User: What is the target, and where does the antibody sit on it?

Model: It is filamentous hemagglutinin from Lysinibacillus, possibly a single domain of it. The site combines a polar loop, its adjoining helix, and nearby strands and loops bearing hydrophobic and basic side chains.

User: Here are the starting sequences.

Target: MDELANSGVKYNPNDVVAVTKNADGKIVWLENGNSQAGFNHILNHADEFATKGINQSQLPEFITKAVSEGKIVGYQGKGTGRPIYEINFNGQTQRVAITTGSNGFIVGANPVSIK

Antibody Fv: VH: EVQLQESGPGLVQPSQSLSITCTVSGFSLNDVFVHWVRQSPGKGLEWLGVIDIEDDKSYNAAFISRLSISKDNSKSQVFFKMNSLQTNDTAIYFCVRIDIPDGLLIYWGQGTLVTVSA VL: DVLMTQTPLSLPVSLGDQASISCRSSQTLLNKYGNTFLEWYLQKPGQSPKLLIYKVSNRYSGVPDRFSGSGSGTDFTLKISRVEAADLGVYYCFQQSNSRFTFGGGTKLEIK

Predicted starting complex, target first:
């Protein structure tokens, strides 16, 4: 997205998978990344997402919709924790915990069960 | 300018604990992962562990029972603690910065030599 | 854990020789999406390791084109087409697939 290019953040243009804005209007983006951060890292959870009805090809859309449109319903982990977003996706209510770096890079995501 | 500097005890006796502080400058710990790597004559480079931007940690399985990594973002410091040292833990210990998009071991500290000797 | 085995452990050469270093993993490094996070580092005496190659075959900025990486699955190779004095040192392969991180045992490139 042109706004990402103009934001001054460090990113790899050829590896960008998706760009969006969070609820605060700040740019957030997903890159292919590496084994510890980004889409390749999130794919370690691909089987877990598939169990929830979210296919691997749908993950970029799901994660960006969650960050931009989702309602934060809790936090996972210590301290302030990883925000848990709730959205309707494919006709089902879904929860996903998503970590975003302070620069807007989407670091990781994991599905969260609804209880 | 990006810099990492390890500060450790130099000499440690067997069975004691090792504490190393990595002090960083020129960047914020909020946006990087920090790895710990050691180098010994017998084993070369060994990856020990990593701490991410959320303070989540992964450790080498061989060290998980005795290794703890933590950080204080406000002090620009990462802390490495390893218990129950033996003579084969004698090594140069490095902290290494990973930029999140790259995931590559680019910015290494100078390393600190830790000698475990009776 | 993923074991990384480098051969040879020592590689004596004359300046100008070609050099070839092998790295083998105990399991495939190809992830579900066709990526392989396999890297090569050179450590010269008294220095920290320096990145040469990432994602199997990509040269890092400033690395001469006489360095090339190749391989797939479990077998990887670093080649140096014409060894220079600045290339002497210990070469390490490194993997970070499957949320695990492993260095190879190292290969010392040294003068005959």
């Amino acid at each position: 997205m042109d706004e990402l290019a103009n934001s001054g953040v460090k990113y790899n243009p050829n590896d960008v998978v998706a760009v969006t804005k969070n609820a605060d209007g700040k740019i957030v983006w997903l890159e292919n990344g590496n084994s510890q951060a980004g889409f390749n890292h999130i794919l370690n959870h691909a089987d877990e997402f598939a169990t929830k009805g979210i296919n691997q090809s749908q993950l970029p859309e799901f994660i960006t919709k969650a960050v931009s449109e989702g309602k934060i319903v809790g936090y996972q982990g210590k301290g302030t924790g990883r925000p848990i977003y709730e959205i309707n996706f494919n006709g089902q209510t879904q929860r996903v915990a998503i970590t975003t770096g302070s620069n807007g890079f989407i670091v990781g995501a994991n599905p969260v069960s609804i209880k | 300018e990006v810099q990492l500097q390890e500060s450790g005890p130099g000499l440690v006796q067997p069975s004691q604990s090792l504490s190393i502080t990595c002090t960083v400058s020129g960047f914020s710990l909020n946006d990087v992962f920090v790895h710990w790597v050691r180098q010994s004559p017998g084993k070369g480079l060994e990856w020990l562990g990593v701490i991410d931007i959320e303070d989540d940690k992964s450790y080498n399985a061989a060290f998980i029972s005795r290794l703890s990594i933590s950080k204080d973002n406000s002090k620009s410091q990462v802390f490495f603690k390893m218990n129950s040292l033996q003579t084969n833990d004698t090594a140069i210990y490095f902290c290494v910065r990973i930029d999140i998009p790259d995931g590559l071991l680019i910015y290494w500290g100078q390393g600190t030599l830790v000698t475990v000797s009776a | 854990d993923v074991l990384m085995t480098q051969t040879p452990l020592s590689l004596p050469v004359s300046l100008g020789d070609q050099a070839s270093i092998s790295c083998r993993s105990s399991q495939t490094l190809l992830n579900k999406y066709g990526n392989t996070f396999l890297e090569w580092y050179l450590q010269k005496p008294g220095q920290s390791p320096k990145l040469l190659i990432y994602k199997v075959s990509n040269r890092y900025s400033g690395v001469p084109d006489r360095f090339s990486g190749s391989g797939s699955g479990t077998d990887f190779t670093l080649k140096i087409s014409r060894v220079e004095a600045a290339d002497l040192g210990v070469y390490y392969c490194f993997q970070q697939s499957n949320s695990r991180f492993t260095f190879g045992g190292g290969t010392k490139l040294e003068i005959k």

How are swaps judged?

Model: Every structure and binding outcome here is computed, not measured. Each candidate is compared with the parent, the best design so far. Numbering runs sequentially along each chain rather than following an antibody scheme.

User: What does heavy-chain F33V+D99Y do?

Model: Predicted binding is weaker. In the parent, heavy-chain F33 rests against target Q36, and heavy-chain D99 forms a salt bridge with target K10. The candidate cannot be placed reliably on the target, so neither the lost ring nor the lost charge can be singled out.

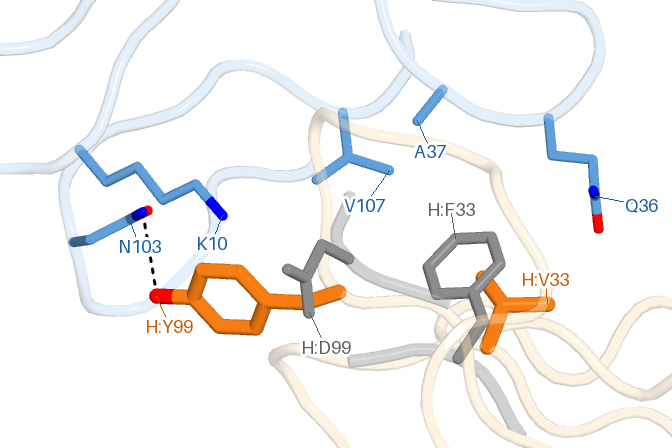
Heavy-chain F33V+D99Y near target K10 and Q36, with old side chains gray, new ones orange and target residues blue. The close-ups each come from a single predicted structure, whose polar contacts are dashed; the text goes by what most predictions agree on, which may be fewer bonds.

User: And light-chain N31H+Y33L?

Model: It ranks higher and becomes the parent. Light-chain N31 has no stable partner, whereas histidine packs against and hydrogen-bonds to target N40. Light-chain Y33 touches target L43 and Q56; leucine instead meets target N32, F39, N40 and L43. A closer fit along the helix may outweigh the lost salt bridge between light-chain K32 and target D47.

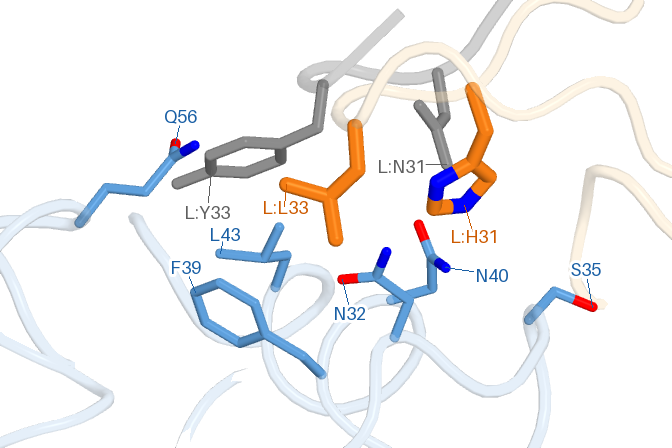
Light-chain N31H+Y33L with target N32, F39, N40, L43 and Q56.

User: What about heavy-chain P101M?

Model: Computed binding goes up sharply, and the swap is kept. Proline contacts target E31 and F105. Methionine retains F105 and adds a backbone hydrogen bond to target N34, as does neighboring heavy-chain I100. Heavy-chain H35 and D56 also engage target Q36 and R82, respectively, although salt bridges to target K10 and D15 disappear. Removing proline frees a backbone NH and probably lets the loop settle better.

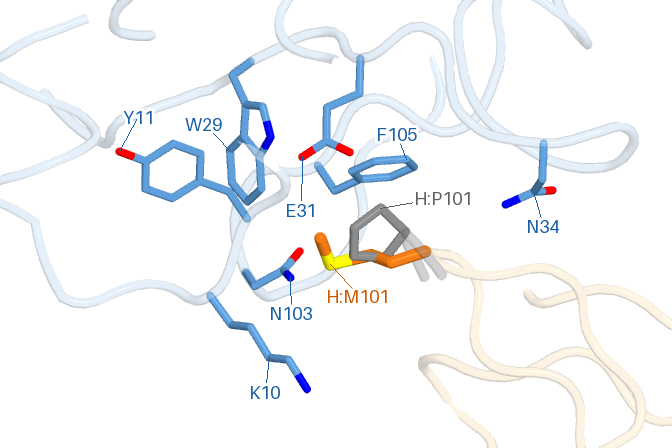
Heavy-chain P101M with target E31, N34 and F105.

User: How does light-chain F37N+Q96L fare?

Model: It ranks lower. The phenylalanine lies across target N34, S35 and N40, while asparagine only grazes S35. Leucine keeps the backbone bond to target S35 but cannot make glutamine's side-chain hydrogen bonds to S35 and Q36. Either loss could matter.

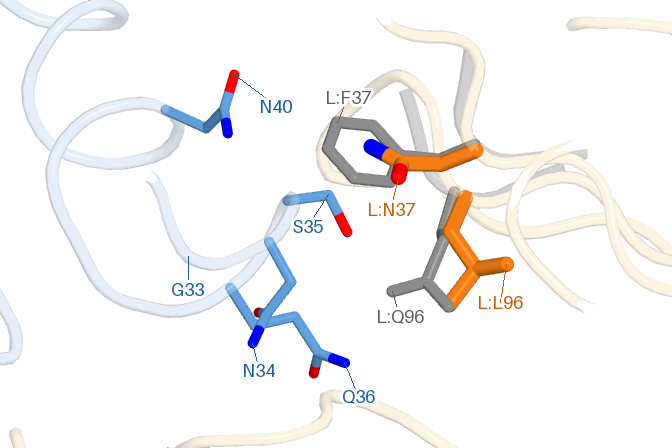
Light-chain F37N+Q96L with target N34, S35, Q36 and N40.

User: Heavy-chain D102H with light-chain Q96R?

Model: Predicted binding is much weaker. Heavy-chain position 102 only brushes target N34 either way. Arginine keeps the backbone bond to target S35 but loses glutamine's side-chain bonds to S35 and Q36, and hydrogen bonds elsewhere to target N40 and the S102 backbone vanish. A long, charged side chain may fit poorly here, though its effect is not isolated.

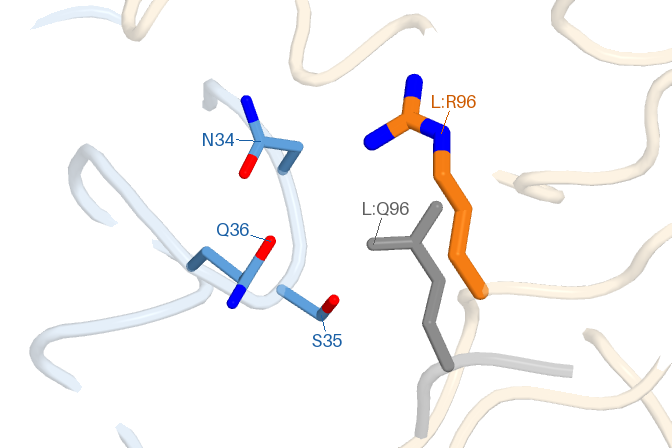
Light-chain Q96R with target N34, S35 and Q36.

User: What happens with light-chain K32R+S99D?

Model: Computed binding goes up, making this the parent. Lysine leans on target L43; arginine also reaches target A46 and pairs its charge with D47. Light-chain position 99 goes from no lasting contact to skimming target H41 and N44. Arginine's new contacts could help, but neither swap is tested alone. The gain comes despite heavy-chain M101 losing its backbone bond to target N34.

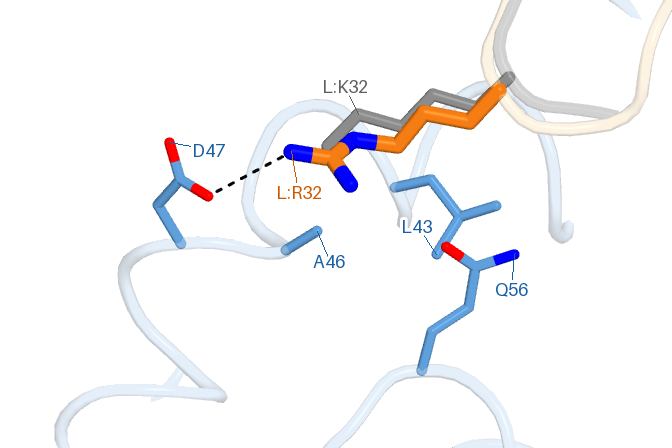
Light-chain K32R with target L43, A46 and D47.

User: And heavy-chain F33H+E54Q?

Model: It ranks about level, so the parent stays. Histidine keeps phenylalanine's packing against target Q36 and bonds to its backbone, but gives up target V107. Glutamine stays against target R82 and T99 without glutamate's salt bridge and hydrogen bond. These changes may cancel or simply matter little.

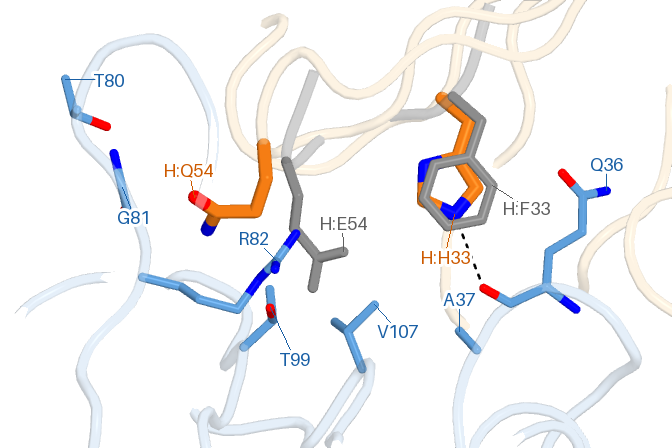
Heavy-chain F33H+E54Q with target Q36, R82, T99 and V107.

User: What about light-chain N35V+F37L?

Model: Computed binding goes down steeply. Valine cannot make asparagine's hydrogen bond to target N40, and leucine touches target N34 and S35 but, unlike phenylalanine, misses N40. Light-chain R32 also loses target A46 and D47. Light-chain H31 picks up target N40, apparently without compensating.

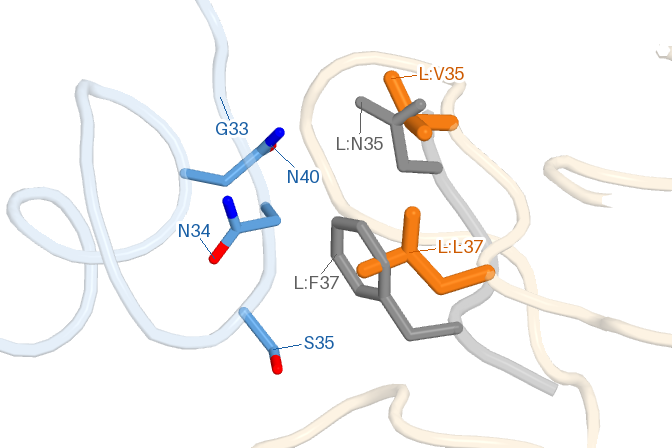
Light-chain N35V+F37L with target N34, S35 and N40.

User: Heavy-chain I53L+I98V?

Model: Predicted binding is stronger, and both swaps carry forward. Leucine sits against target T99 and V107 just as isoleucine does, and heavy-chain position 98 remains at the fringe of target Q36. Heavy-chain D31 gains contact with target G101, while heavy-chain E54 loses its polar bonds to target R82 and T99. The contacts do not explain the gain.

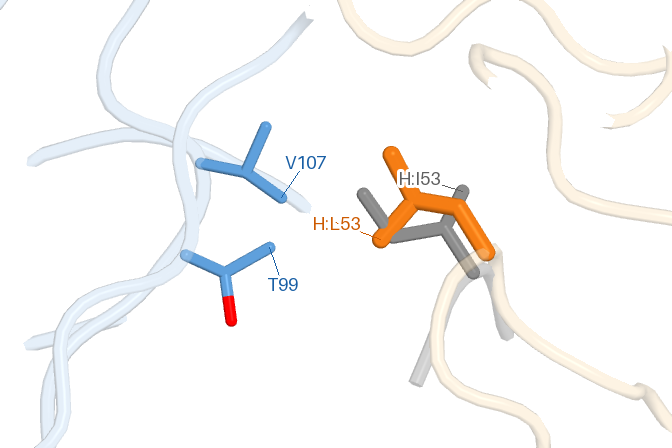
Heavy-chain I53L with target T99 and V107.

User: How does heavy-chain D52E compare?

Model: Computed binding is essentially unchanged, and the parent stays. Aspartate hardly reaches target R82, and the longer glutamate finds no steady partner, suggesting a peripheral position.

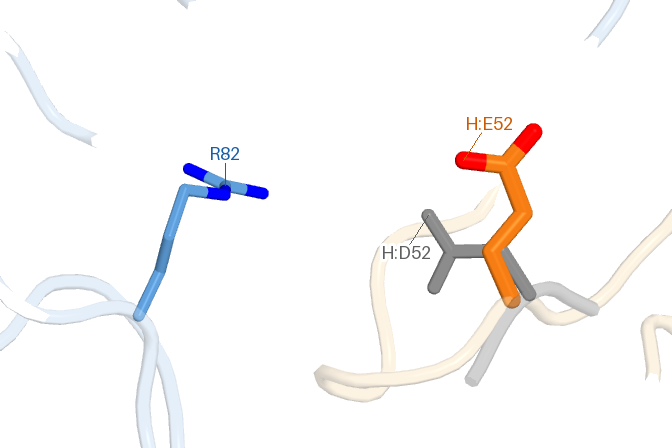
Heavy-chain D52E with target R82.

User: Heavy-chain F33W with light-chain F37V?

Model: This candidate ranks far lower. Tryptophan keeps target Q36 and A37 and adds V107, but valine abandons target N34, S35 and N40. Heavy-chain D56 also loses its salt bridge to target R82. Blaming the missing light-chain ring fits the earlier candidates, though tryptophan's bulk could contribute.

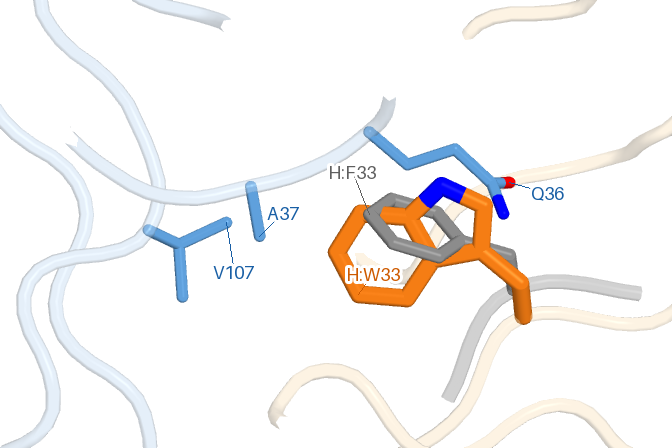
Heavy-chain F33W with target Q36, A37 and V107.

User: What does heavy-chain E54Q do alone?

Model: Predicted binding holds about steady, so it is not kept. Glutamine contacts target R82 and T99 as glutamate does, and adds G81. The negative charge appears dispensable.

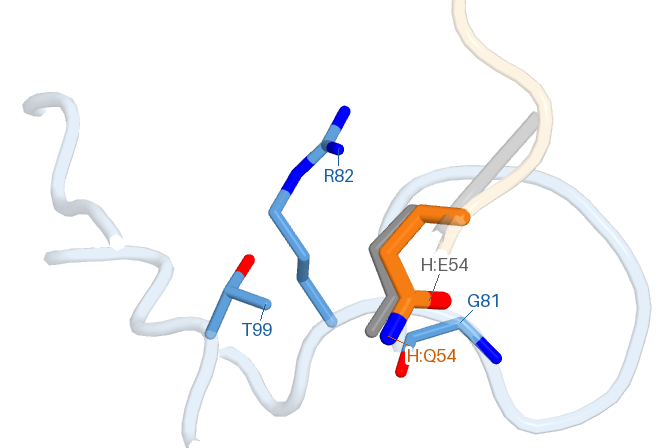
Heavy-chain E54Q with target G81, R82 and T99.

User: And heavy-chain D52T with light-chain L33I?

Model: The ranking barely moves, leaving the parent in place. Threonine loses a faint contact with target R82. Isoleucine covers target F39, N40 and L43 like leucine and adds N32, so this patch seems to accept either aliphatic shape.

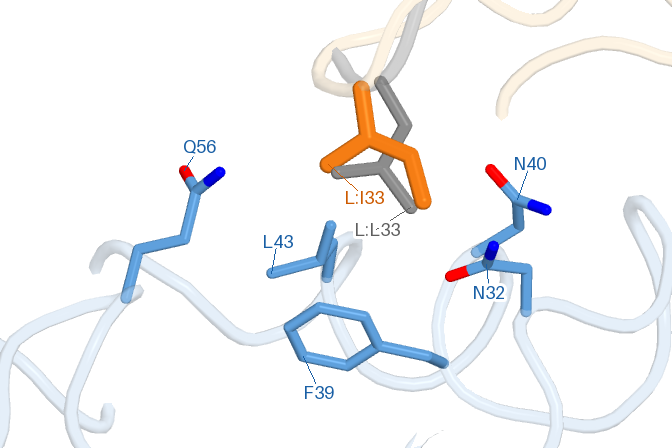
Light-chain L33I with target N32, F39, N40 and L43.

User: How does heavy-chain D102T fare?

Model: Computed binding stays much the same, so the parent stands. Aspartate and threonine both make only glancing contact with target N34. The aspartate has no salt bridge to target K10 in this parent, which may be why removing its charge costs so little.

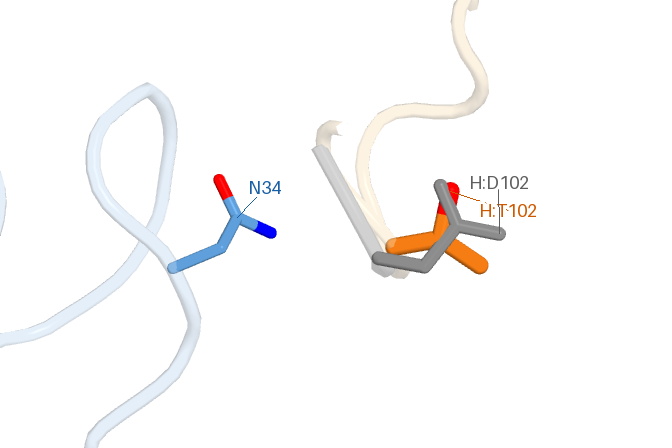
Heavy-chain D102T with target N34.

User: What about heavy-chain E54D?

Model: It ranks about the same and is not adopted. Aspartate keeps the packing against target R82 and T99, adding a salt bridge to the former and a hydrogen bond to the latter. Such bonds may only repay the cost of shedding water.

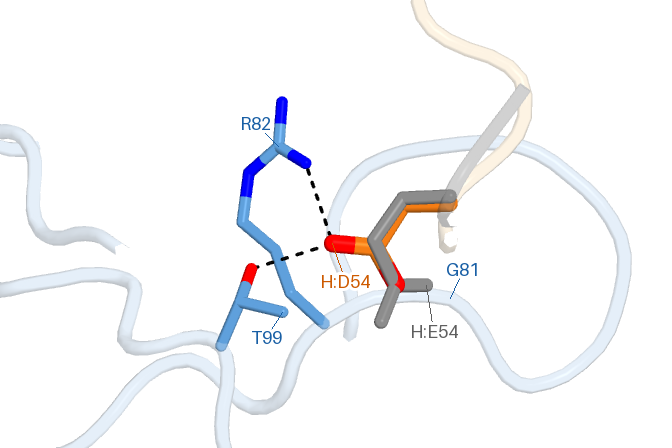
Heavy-chain E54D with target G81, R82 and T99.

User: Which design is best overall?

Model: The one carrying heavy-chain I53L+I98V+P101M and light-chain N31H+K32R+Y33L+S99D. It ranks far higher than the start, and its interface is predicted with confidence.

Final Fv: VH: EVQLQESGPGLVQPSQSLSITCTVSGFSLNDVFVHWVRQSPGKGLEWLGVIDLEDDKSYNAAFISRLSISKDNSKSQVFFKMNSLQTNDTAIYFCVRVDIMDGLLIYWGQGTLVTVSA VL: DVLMTQTPLSLPVSLGDQASISCRSSQTLLHRLGNTFLEWYLQKPGQSPKLLIYKVSNRYSGVPDRFSGSGSGTDFTLKISRVEAADLGVYYCFQQSNDRFTFGGGTKLEIK

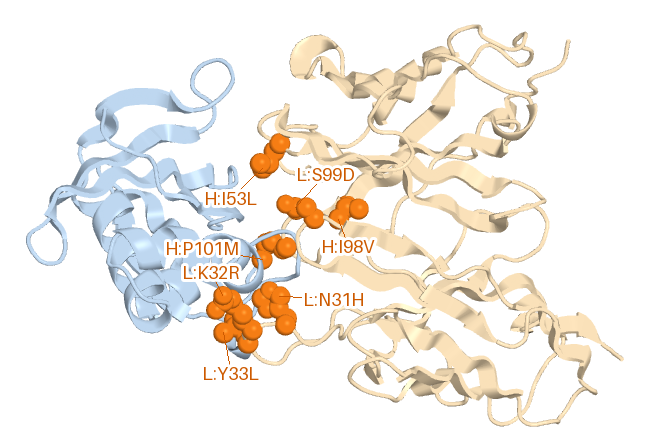
The whole final complex, with the target pale blue, the antibody pale orange and side chains that differ from the start as orange spheres.

User: What does this target want from a binder?

Model: The predictions favor rings and hydrogen-bonding partners around target N34, S35, Q36 and N40. Light-chain F37 and F101 and heavy-chain F33 supply the rings. Light-chain N35 and Q96, heavy-chain H35 and the backbone of heavy-chain I100 and G103 supply the hydrogen bonds.

Along the helix, they favor leucine or isoleucine at light-chain 33 against target F39 and L43, with light-chain R32 reaching target D47. Hydrophobic heavy-chain L53, I100 and M101 cover target W29, T99, F105 and V107; methionine in place of proline is the only gain traced to a single swap. Acidic heavy-chain D31, D55 and D56 meet target S102, K78 and R82, respectively, though no candidate tests them. Heavy-chain 52 and 54 tolerate the polar alternatives tried, and heavy-chain 102 accepts threonine.

The predictions argue against removing the ring at light-chain 37, replacing the amides at light-chain 35 and 96, or making heavy-chain F33V+D99Y. Every candidate that does so ranks lower, but each carries paired swaps, so the cost of any one remains an inference.